The target is a phage tail assembly protein from Alcaligenes, possibly just one domain of it.

Target sequence: MKDETIQKQTPVTTQPGQVELDTPIKRGADVITHVQLRKPKSGELRGLNLANLANLDVSSLIKLIPRISQPALVEQEVANLDPADLTALGVEVATFLAPKKLQQDFQ

Starting minibinder sequence: SKERKKLRKLAAKLRRKAFEVVREKLGEEEAEEFDRKLAELAKDAKTAEEIKGAIMLMIIIAGYFFLRRKLATNREFLEFLESLEQ

In silico complex, binder last:
Amino acid sequence: MKDETIQKQTPVTTQPGQVELDTPIKRGADVITHVQLRKPKSGELRGLNLANLANLDVSSLIKLIPRISQPALVEQEVANLDPADLTALGVEVATFLAPKKLQQDFQ
Amino acid sequence: SKERKKLRKLAAKLRRKAFEVVREKLGEEEAEEFDRKLAELAKDAKTAEEIKGAIMLMIIIAGYFFLRRKLATNREFLEFLESLEQ
């Protein structure tokens, strides 16, 4: 109880572009609990539909997130995410695509 | 145009649903603040496509801030988004 409460009340564990996974990704002995996304470069959006990304399209997110995540995820890991975790990552992507006005007002 | 009218009706419906969900989960004061922020962002949208895109992004961005400030888990945020579709 105490340790779990401390983790949820520690805002420095989440920062802009970072998502804490409800269902961590297992890599053998290692476990990924946090995924950091960075703003995509224009070339990384090539072949992807911006409207689909803004609407949290799963197929588009499975292709984009590996390109911009740290640790770098592979498509199979993204495809196997808990739907709530994929959605949270998708929202971070949508915030990078938001009009500049929205980004400034909510930073 | 007819498309613009349809999008304004959809936006109004989504705004009411979002207000109701925020009020139920976070209380009336938070719902009023959320709704004021949505209204401020919506007044800049000018075309039918901009209106639809702006409202969807406003709901997503506002929901993101609620996740980071008020909701503890990604499941709670997902439930918020699903409530908007009903």

All structures and binding effects here are computed rather than measured, so they may be mistaken.

## Trial 1

What does L41K+R75F+L78M do to the starting binder? The modelled interaction gets weaker. The substitutions add a charge to helix 2 and remove one from helix 4, where a leucine also becomes methionine. Neither design can be placed reliably on the target, so contacts cannot explain the difference. The starting design remains the reference, the best design so far and the basis for the next trial.

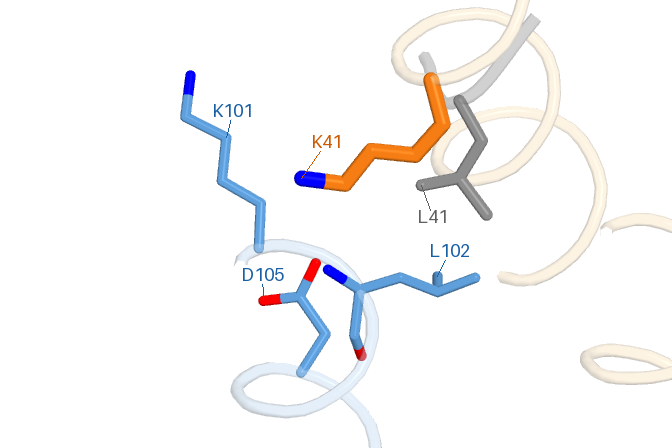
L41K near target Lys101, Leu102 and Asp105, with the old binder overlaid on the new pose (old side chain gray, new orange, target residues blue). Throughout, dashed lines are the polar contacts of just the one model drawn; the description keeps to bonds found in a majority of the models.

## Trial 2

What happens with L57V, in helix 3? The modelled interaction gets much stronger, and this design becomes the reference. The binder now takes a definite position on the target, though its Val57 only grazes target Leu102. So slight a contact hardly explains the gain. Perhaps the shorter side chain relieves crowding among its present neighbours.

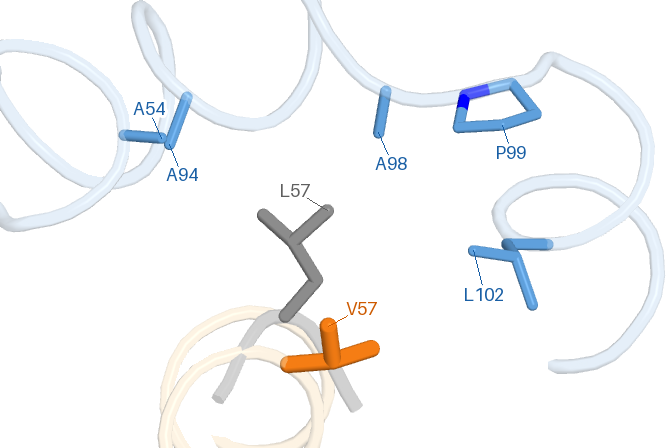
L57V with target Ala54, Ala94, Ala98, Pro99 and Leu102.

## Trial 3

How does L38M in helix 2 fare? It leaves the modelled interaction much weaker and is not kept. Binder Leu38 rests against target Phe106, whereas the methionine variant has no dependable placement. Both side chains are hydrophobic, which suggests that shape or flexibility matters in this version of the binder.

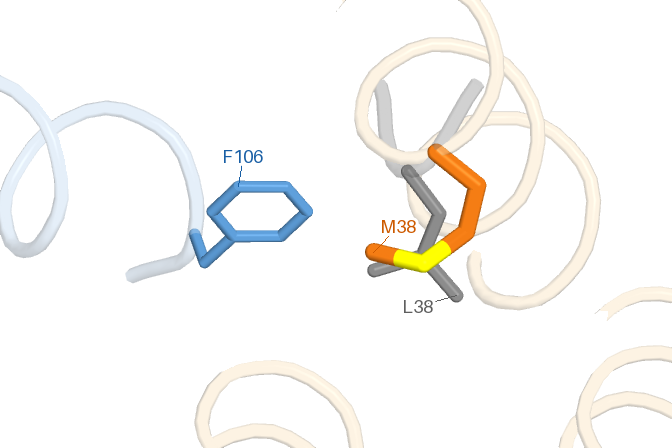
L38M beside target Phe106, with the variant overlaid on the earlier pose.

## Trial 4

Does M56Q in helix 3 make a difference? The modelled interaction is about the same, so the reference stands. Binder Met56 lies against target Asn55 and Leu56. Glutamine lies against target Ala54 and Asn55 instead, and hydrogen bonds to the backbone of that alanine. The new polar bond may offset the lost hydrophobic contact.

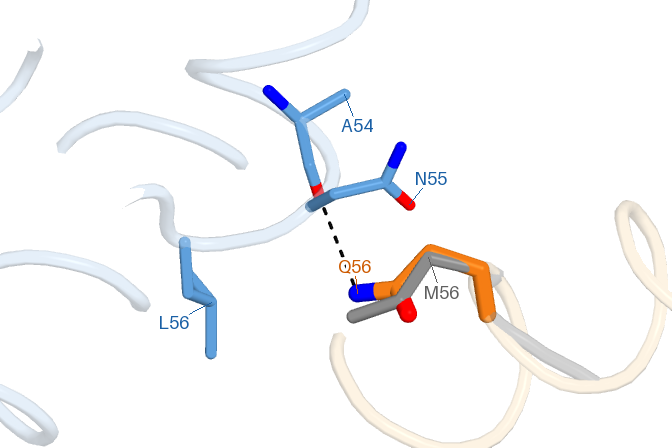
M56Q with target Ala54, Asn55 and Leu56.

## Trial 5

What comes of combining L38M+M56Q+V57L? The result is a much weaker modelled interaction, and the reference is unchanged. The binder shifts on the target. Its residues 38 and 57 lose touch with target Phe106 and Leu102 respectively, and its Gln56 retains only target Asn55.

Binder Lys37 and Leu41 now lean on target Asp105 and Leu102, but the salt bridge from binder Lys70 to target Glu20 breaks. L38M was costly alone and V57L reverses the earlier gain, so either could contribute.

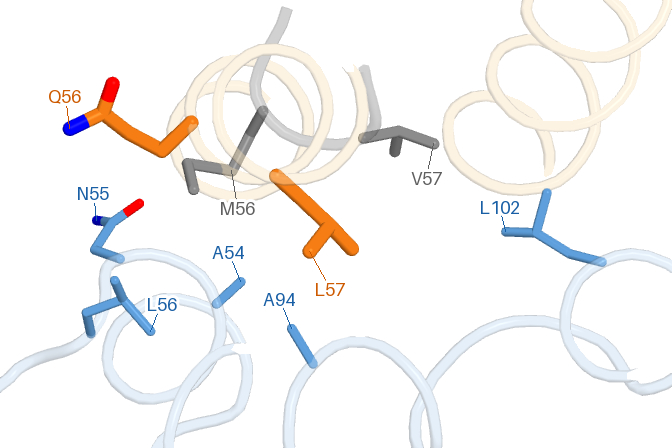
M56Q+V57L with target Ala54, Asn55, Leu56, Ala94 and Leu102.

## Trial 6

Where does Y64S+R75K+L81T lead? The modelled interaction weakens sharply, and the set is dropped. In the reference, binder Tyr64 sits against target Thr95, and binder Leu81 brushes target Thr87. Binder Arg75 makes a backbone hydrogen bond to target Asp22 and a salt bridge with target Asp82. The variant has no clear binding position. Trading a large ring for serine could remove useful surface, but the three effects cannot be separated.

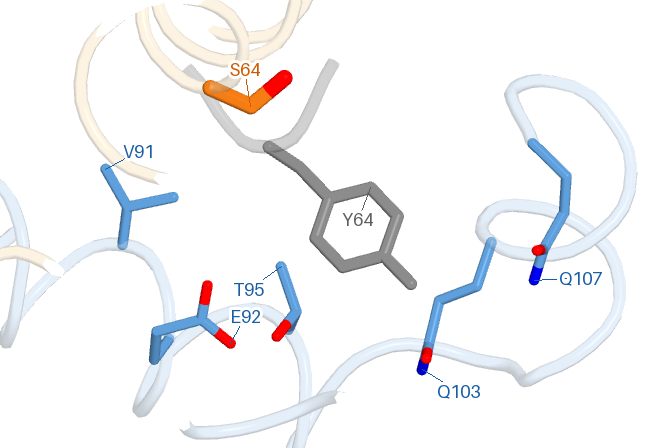
Y64S overlaid on the earlier pose, near target Val91, Glu92 and Thr95.

## Trial 7

What is the effect of L38A+L41Q+L81K? The modelled interaction gets much weaker, so the reference stays. The three binder leucines meet target Phe106, Leu102 and Thr87 respectively, the latter two only lightly. With small or polar replacements, the binder cannot be located with confidence. Loss of hydrophobic surface on helix 2 is a plausible cause.

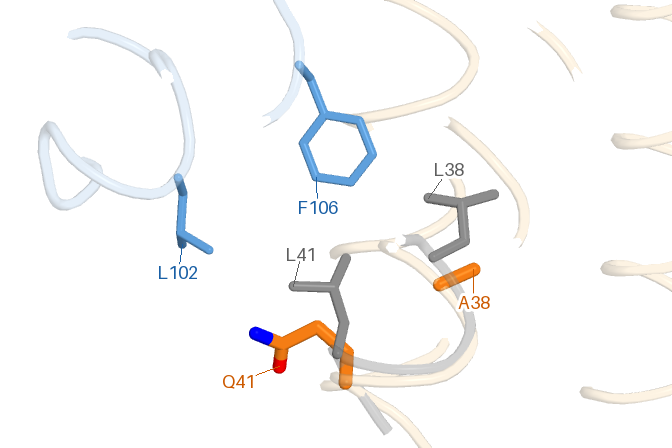
L38A+L41Q overlaid on the earlier pose, with target Leu102 and Phe106.

## Trial 8

How does L38M+M56Q+Y64R compare? The modelled interaction gets stronger, and all three substitutions enter the reference. In helix 3, Arg64 keeps the tyrosine's contact with target Thr95, reaches target Phe106 and forms a salt bridge with target Glu92. Arginine seems suited to this spot, with a long stem for packing and a positive tip for the acid.

Binder Met38 loses target Phe106, binder Gln56 loses target Leu56, and binder Lys37 gives up a hydrogen bond to the backbone of target Asp105. Meanwhile, binder Ile60 gains contact with target Val91, and the backbone of binder Arg68 hydrogen bonds to target Thr13. Since neither L38M nor M56Q helped alone, Y64R probably matters, though it may depend on its partners.

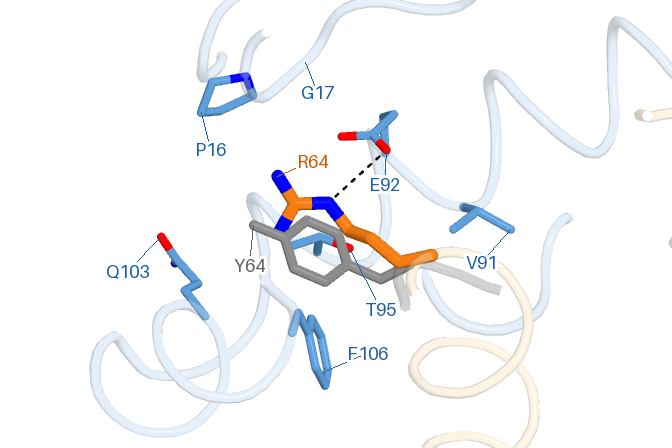
Y64R among target residues including Glu92, Thr95 and Phe106.

## Trial 9

What follows from R64I+K70H+R75N? A much weaker modelled interaction rules this set out. Binder Arg64, Lys70 and Arg75, in helix 3, the following loop and helix 4, form salt bridges with target Glu92, Glu20 and Asp82 respectively. Their replacements are largely uncharged, and the binder's placement becomes uncertain. Removing so much positive charge opposite an acidic surface is a likely reason, although no single position can be blamed.

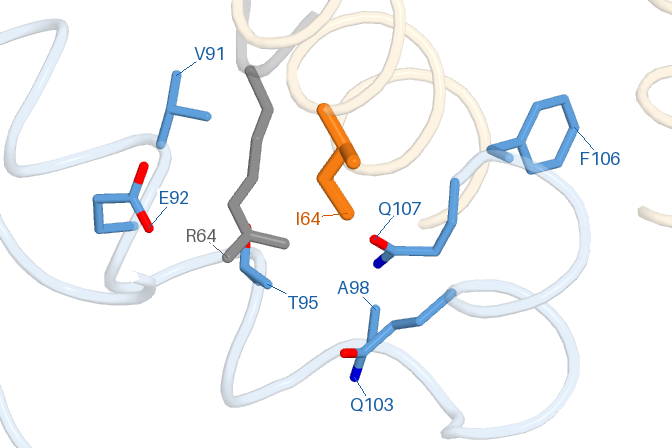
R64I with target Val91, Glu92, Thr95 and Phe106 among its neighbours.

## Trial 10

What does A54S+V57L+I61A do within helix 3? It makes the modelled interaction stronger and gives a new reference. Binder residue 54 has no lasting target contact before or after. Binder Val57 only skimmed target Phe106, while leucine settles against target Leu102. Binder Ala61 touches both of these target residues, where the larger isoleucine met only Phe106.

Helix 2 also gains contacts, with its Phe34 against target Phe106 and its Lys37 against target Asp105 and Phe106. Leucine at binder position 57 was unfavorable earlier, so shrinking position 61, one turn away, may make room for it. That remains an inference, because the substitutions arrive together.

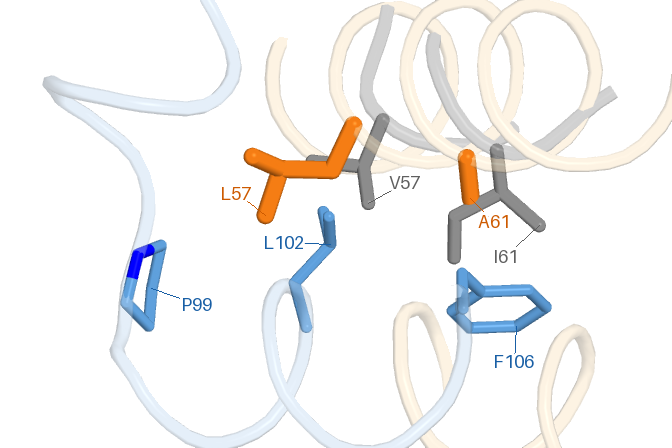
V57L+I61A with target Pro99, Leu102 and Phe106.

## Trial 11

What about A61G at the same site? The modelled interaction hardly changes, and alanine stays. Glycine makes only faint contact with target Leu102 and Phe106, and binder Arg64 loses a hydrogen bond to the backbone of that phenylalanine. These losses carry no clear cost, suggesting that smallness matters more here than the methyl group itself.

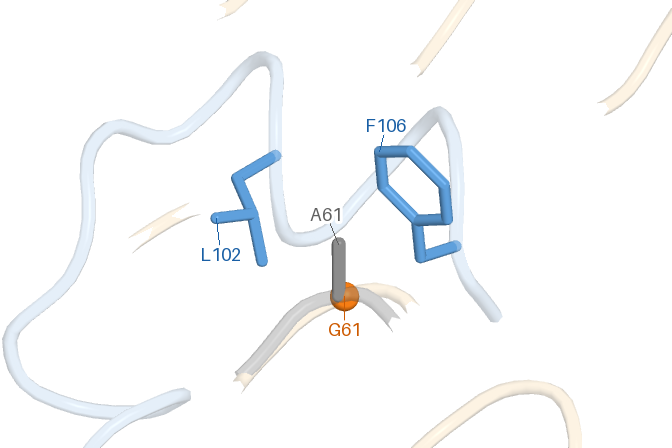
A61G facing target Leu102 and Phe106.

## Trial 12

Does the charge reversal R75D in helix 4 matter? The modelled interaction holds roughly level, and the reference keeps arginine. Aspartate gives up contact with target Ala84 and puts a negative charge near target Asp82, but the binder's backbone hydrogen bond to target Asp22 survives. That bond needs no particular side chain, which may explain the tolerance.

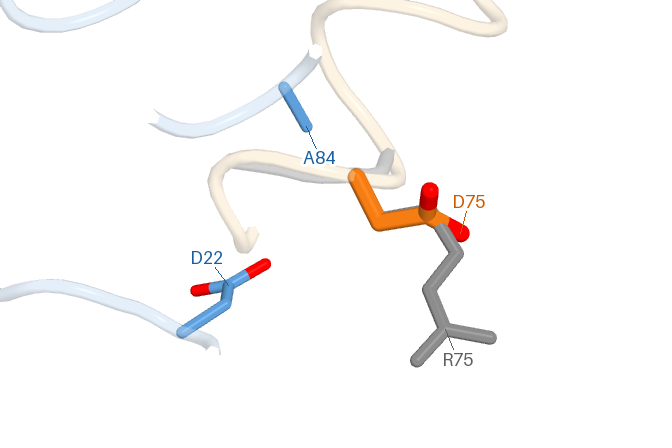
R75D with target Asp22 and Ala84.

## Trial 13

How does the design respond to I60D in helix 3? Its modelled interaction gets weaker, so isoleucine is retained. Binder Ile60 nestles among target Leu56, Val91, Ala94 and Thr95. Aspartate makes only glancing contacts in this largely nonpolar patch, which probably offers little compensation for stripping water from a charge. Binder Phe77 picks up target Val91, but binder Phe65 and Arg68 lose target Phe106 and Gln107 respectively.

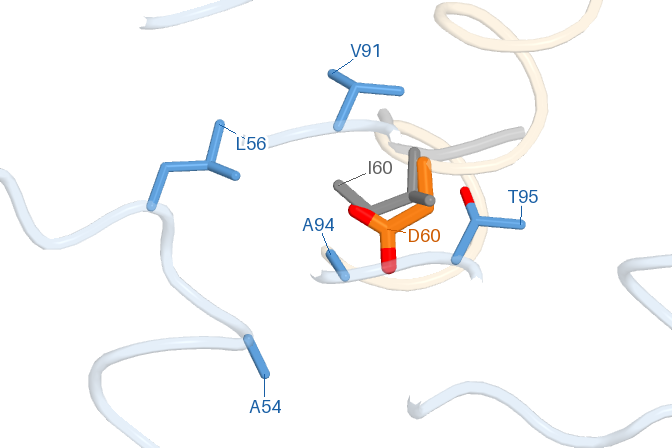
I60D with target Ala54, Leu56, Val91, Ala94 and Thr95.

## Trial 14

What does E33Y bring to helix 2? There is little change in the modelled interaction, and the substitution is not adopted. Neither side chain makes a consistent target contact. Nearby, binder Glu40 gains a salt bridge with target Lys101 but also approaches target Asp105, while binder Lys37 nears that same lysine. The attraction and repulsions may roughly cancel.

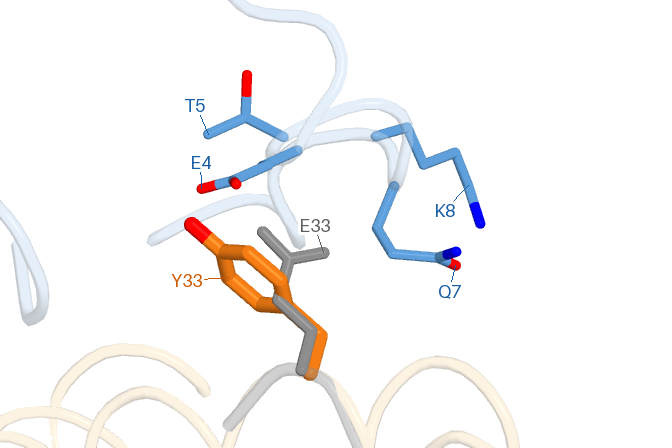
E33Y with target Glu4, Thr5, Gln7 and Lys8.

## Trial 15

And E30Q, also in helix 2? The modelled interaction stays much as it was, and the reference is unchanged. Glutamine rests against target Gln9, whereas glutamate had no regular partner. An extra contact at the edge of the interface apparently adds little.

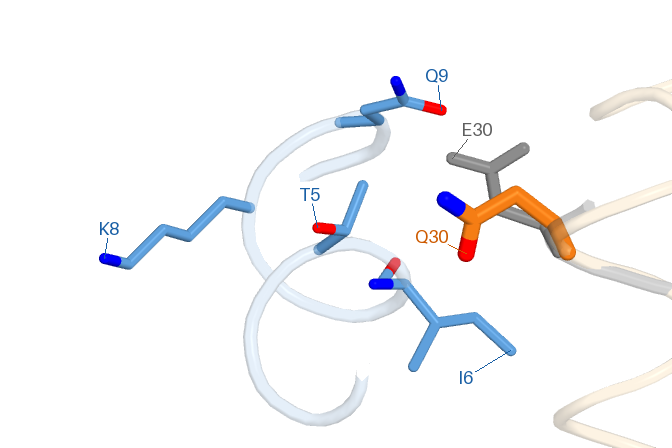
E30Q with target Thr5, Ile6, Lys8 and Gln9.

## Trial 16

What happens when helix 2 carries K37V? The modelled interaction weakens, and lysine stays. Valine still meets target Asp105 and Phe106, and binder Phe77 gains target Val91. However, binder Met38 and Leu41 lose target Phe106, and binder Leu57 loses target Leu102. Valine is short, branches close to the backbone and is less suited to helices, so it may disturb how its neighbours fit.

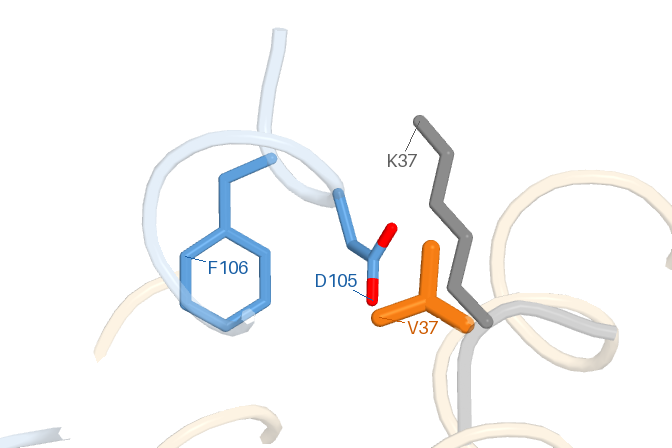
K37V beside target Asp105 and Phe106.

## Trial 17

Do the hydrophobic swaps L26V+L41I+L78F alter anything? The modelled interaction comes out about even, so none is carried forward. In helix 1, Val26 makes fuller contact with target Thr10. Binder Ile41 keeps target Phe106 but loses target Leu102, and binder Phe78 covers target Pro83 and Ala84 as leucine did. Binder Lys37 also gains a hydrogen bond to the backbone of target Asp105. Small gains and losses may balance.

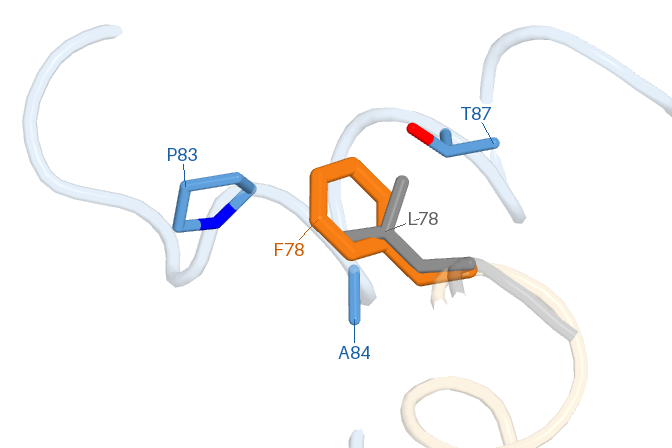
L78F with target Pro83, Ala84 and Thr87.

## Trial 18

How does Q56T in helix 3 turn out? It leaves the modelled interaction essentially unchanged, and glutamine remains. Threonine still touches target Ala54, but hydrogen bonds to target Asn55 instead of the alanine's backbone. Binder Ile60 loses target Leu56 and Val91, and binder Arg68 loses target Gln107. The contacts do not explain why these losses cost so little.

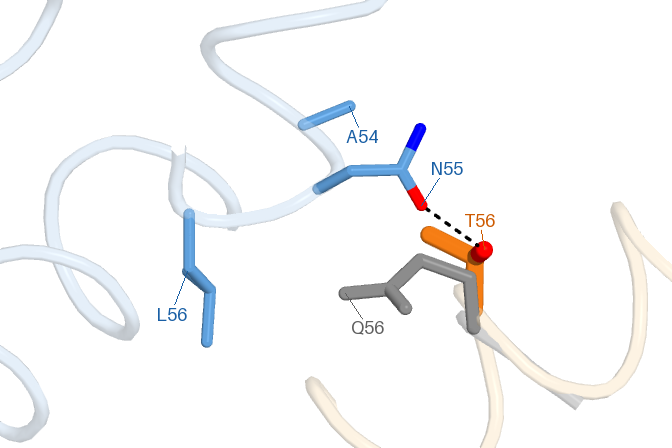
Q56T with target Ala54, Asn55 and Leu56.

## Trial 19

What results from K37E+R68W+T73D? The modelled interaction becomes far weaker, and the reference stands. Binder Arg68, near the end of helix 3, lies against target Val12, Pro16 and Gln107 and hydrogen bonds with target Thr13 and Thr14. Binder Lys37 contacts target Asp105 and Phe106, and binder Thr73, in the loop, brushes target Asp22.

No trustworthy arrangement emerges for the variant. Tryptophan probably cannot reproduce arginine's side-chain bonds, and both new acids would face target aspartates. Any of these could contribute.

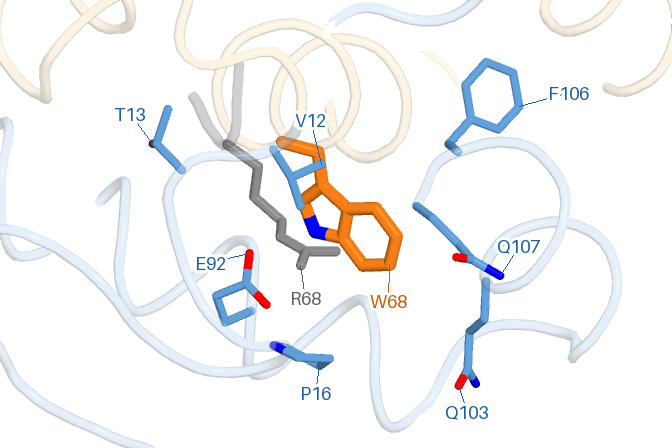
R68W overlaid on the earlier pose, near target Val12, Thr13, Pro16 and Gln107.

## What the predictions favor

The best design overall comes from trial 10, with a modelled interaction much stronger than the starting binder's. It carries L38M+A54S+M56Q+I61A+Y64R, and position 57 is back to leucine.

Final sequence: SKERKKLRKLAAKLRRKAFEVVREKLGEEEAEEFDRKMAELAKDAKTAEEIKGSIQLMIIAAGRFFLRRKLATNREFLEFLESLEQ

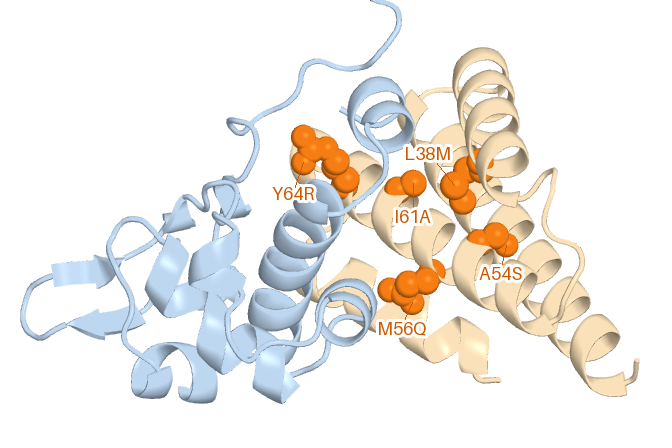
The whole final complex, with the target pale blue, the binder pale orange and side chains that differ from the start as orange spheres.

The predictions favor a closely fitted, mostly hydrophobic surface around target Leu102 and Phe106. Binder Phe34, Met38, Leu41, Leu57 and Phe65 supply it, together with the long side chain of Lys37 and a small residue at 61. These positions are best judged together, since leucine at 57 and methionine at 38 each fare poorly in an earlier setting. Binder position 60 favors a hydrophobic side chain facing target Val91 and Ala94.

Around this core, the favored design uses long, positive side chains: Arg64 for target Glu92, Lys70 for target Glu20, and Arg68 for the target loop around Thr13. In helix 4, Asn74 hydrogen bonds with target Glu20, Asp22 and Asp85, while Phe77 and Leu78 add nonpolar contact. None of these binder residues is tested alone, so their individual worth is less certain. Binder positions 30, 33, 56 and 75 tolerate the single substitutions tried.

The predictions argue against an acid at binder position 60, valine at 37, and combinations that strip hydrophobic surface from helix 2 or remove several positive charges facing the target.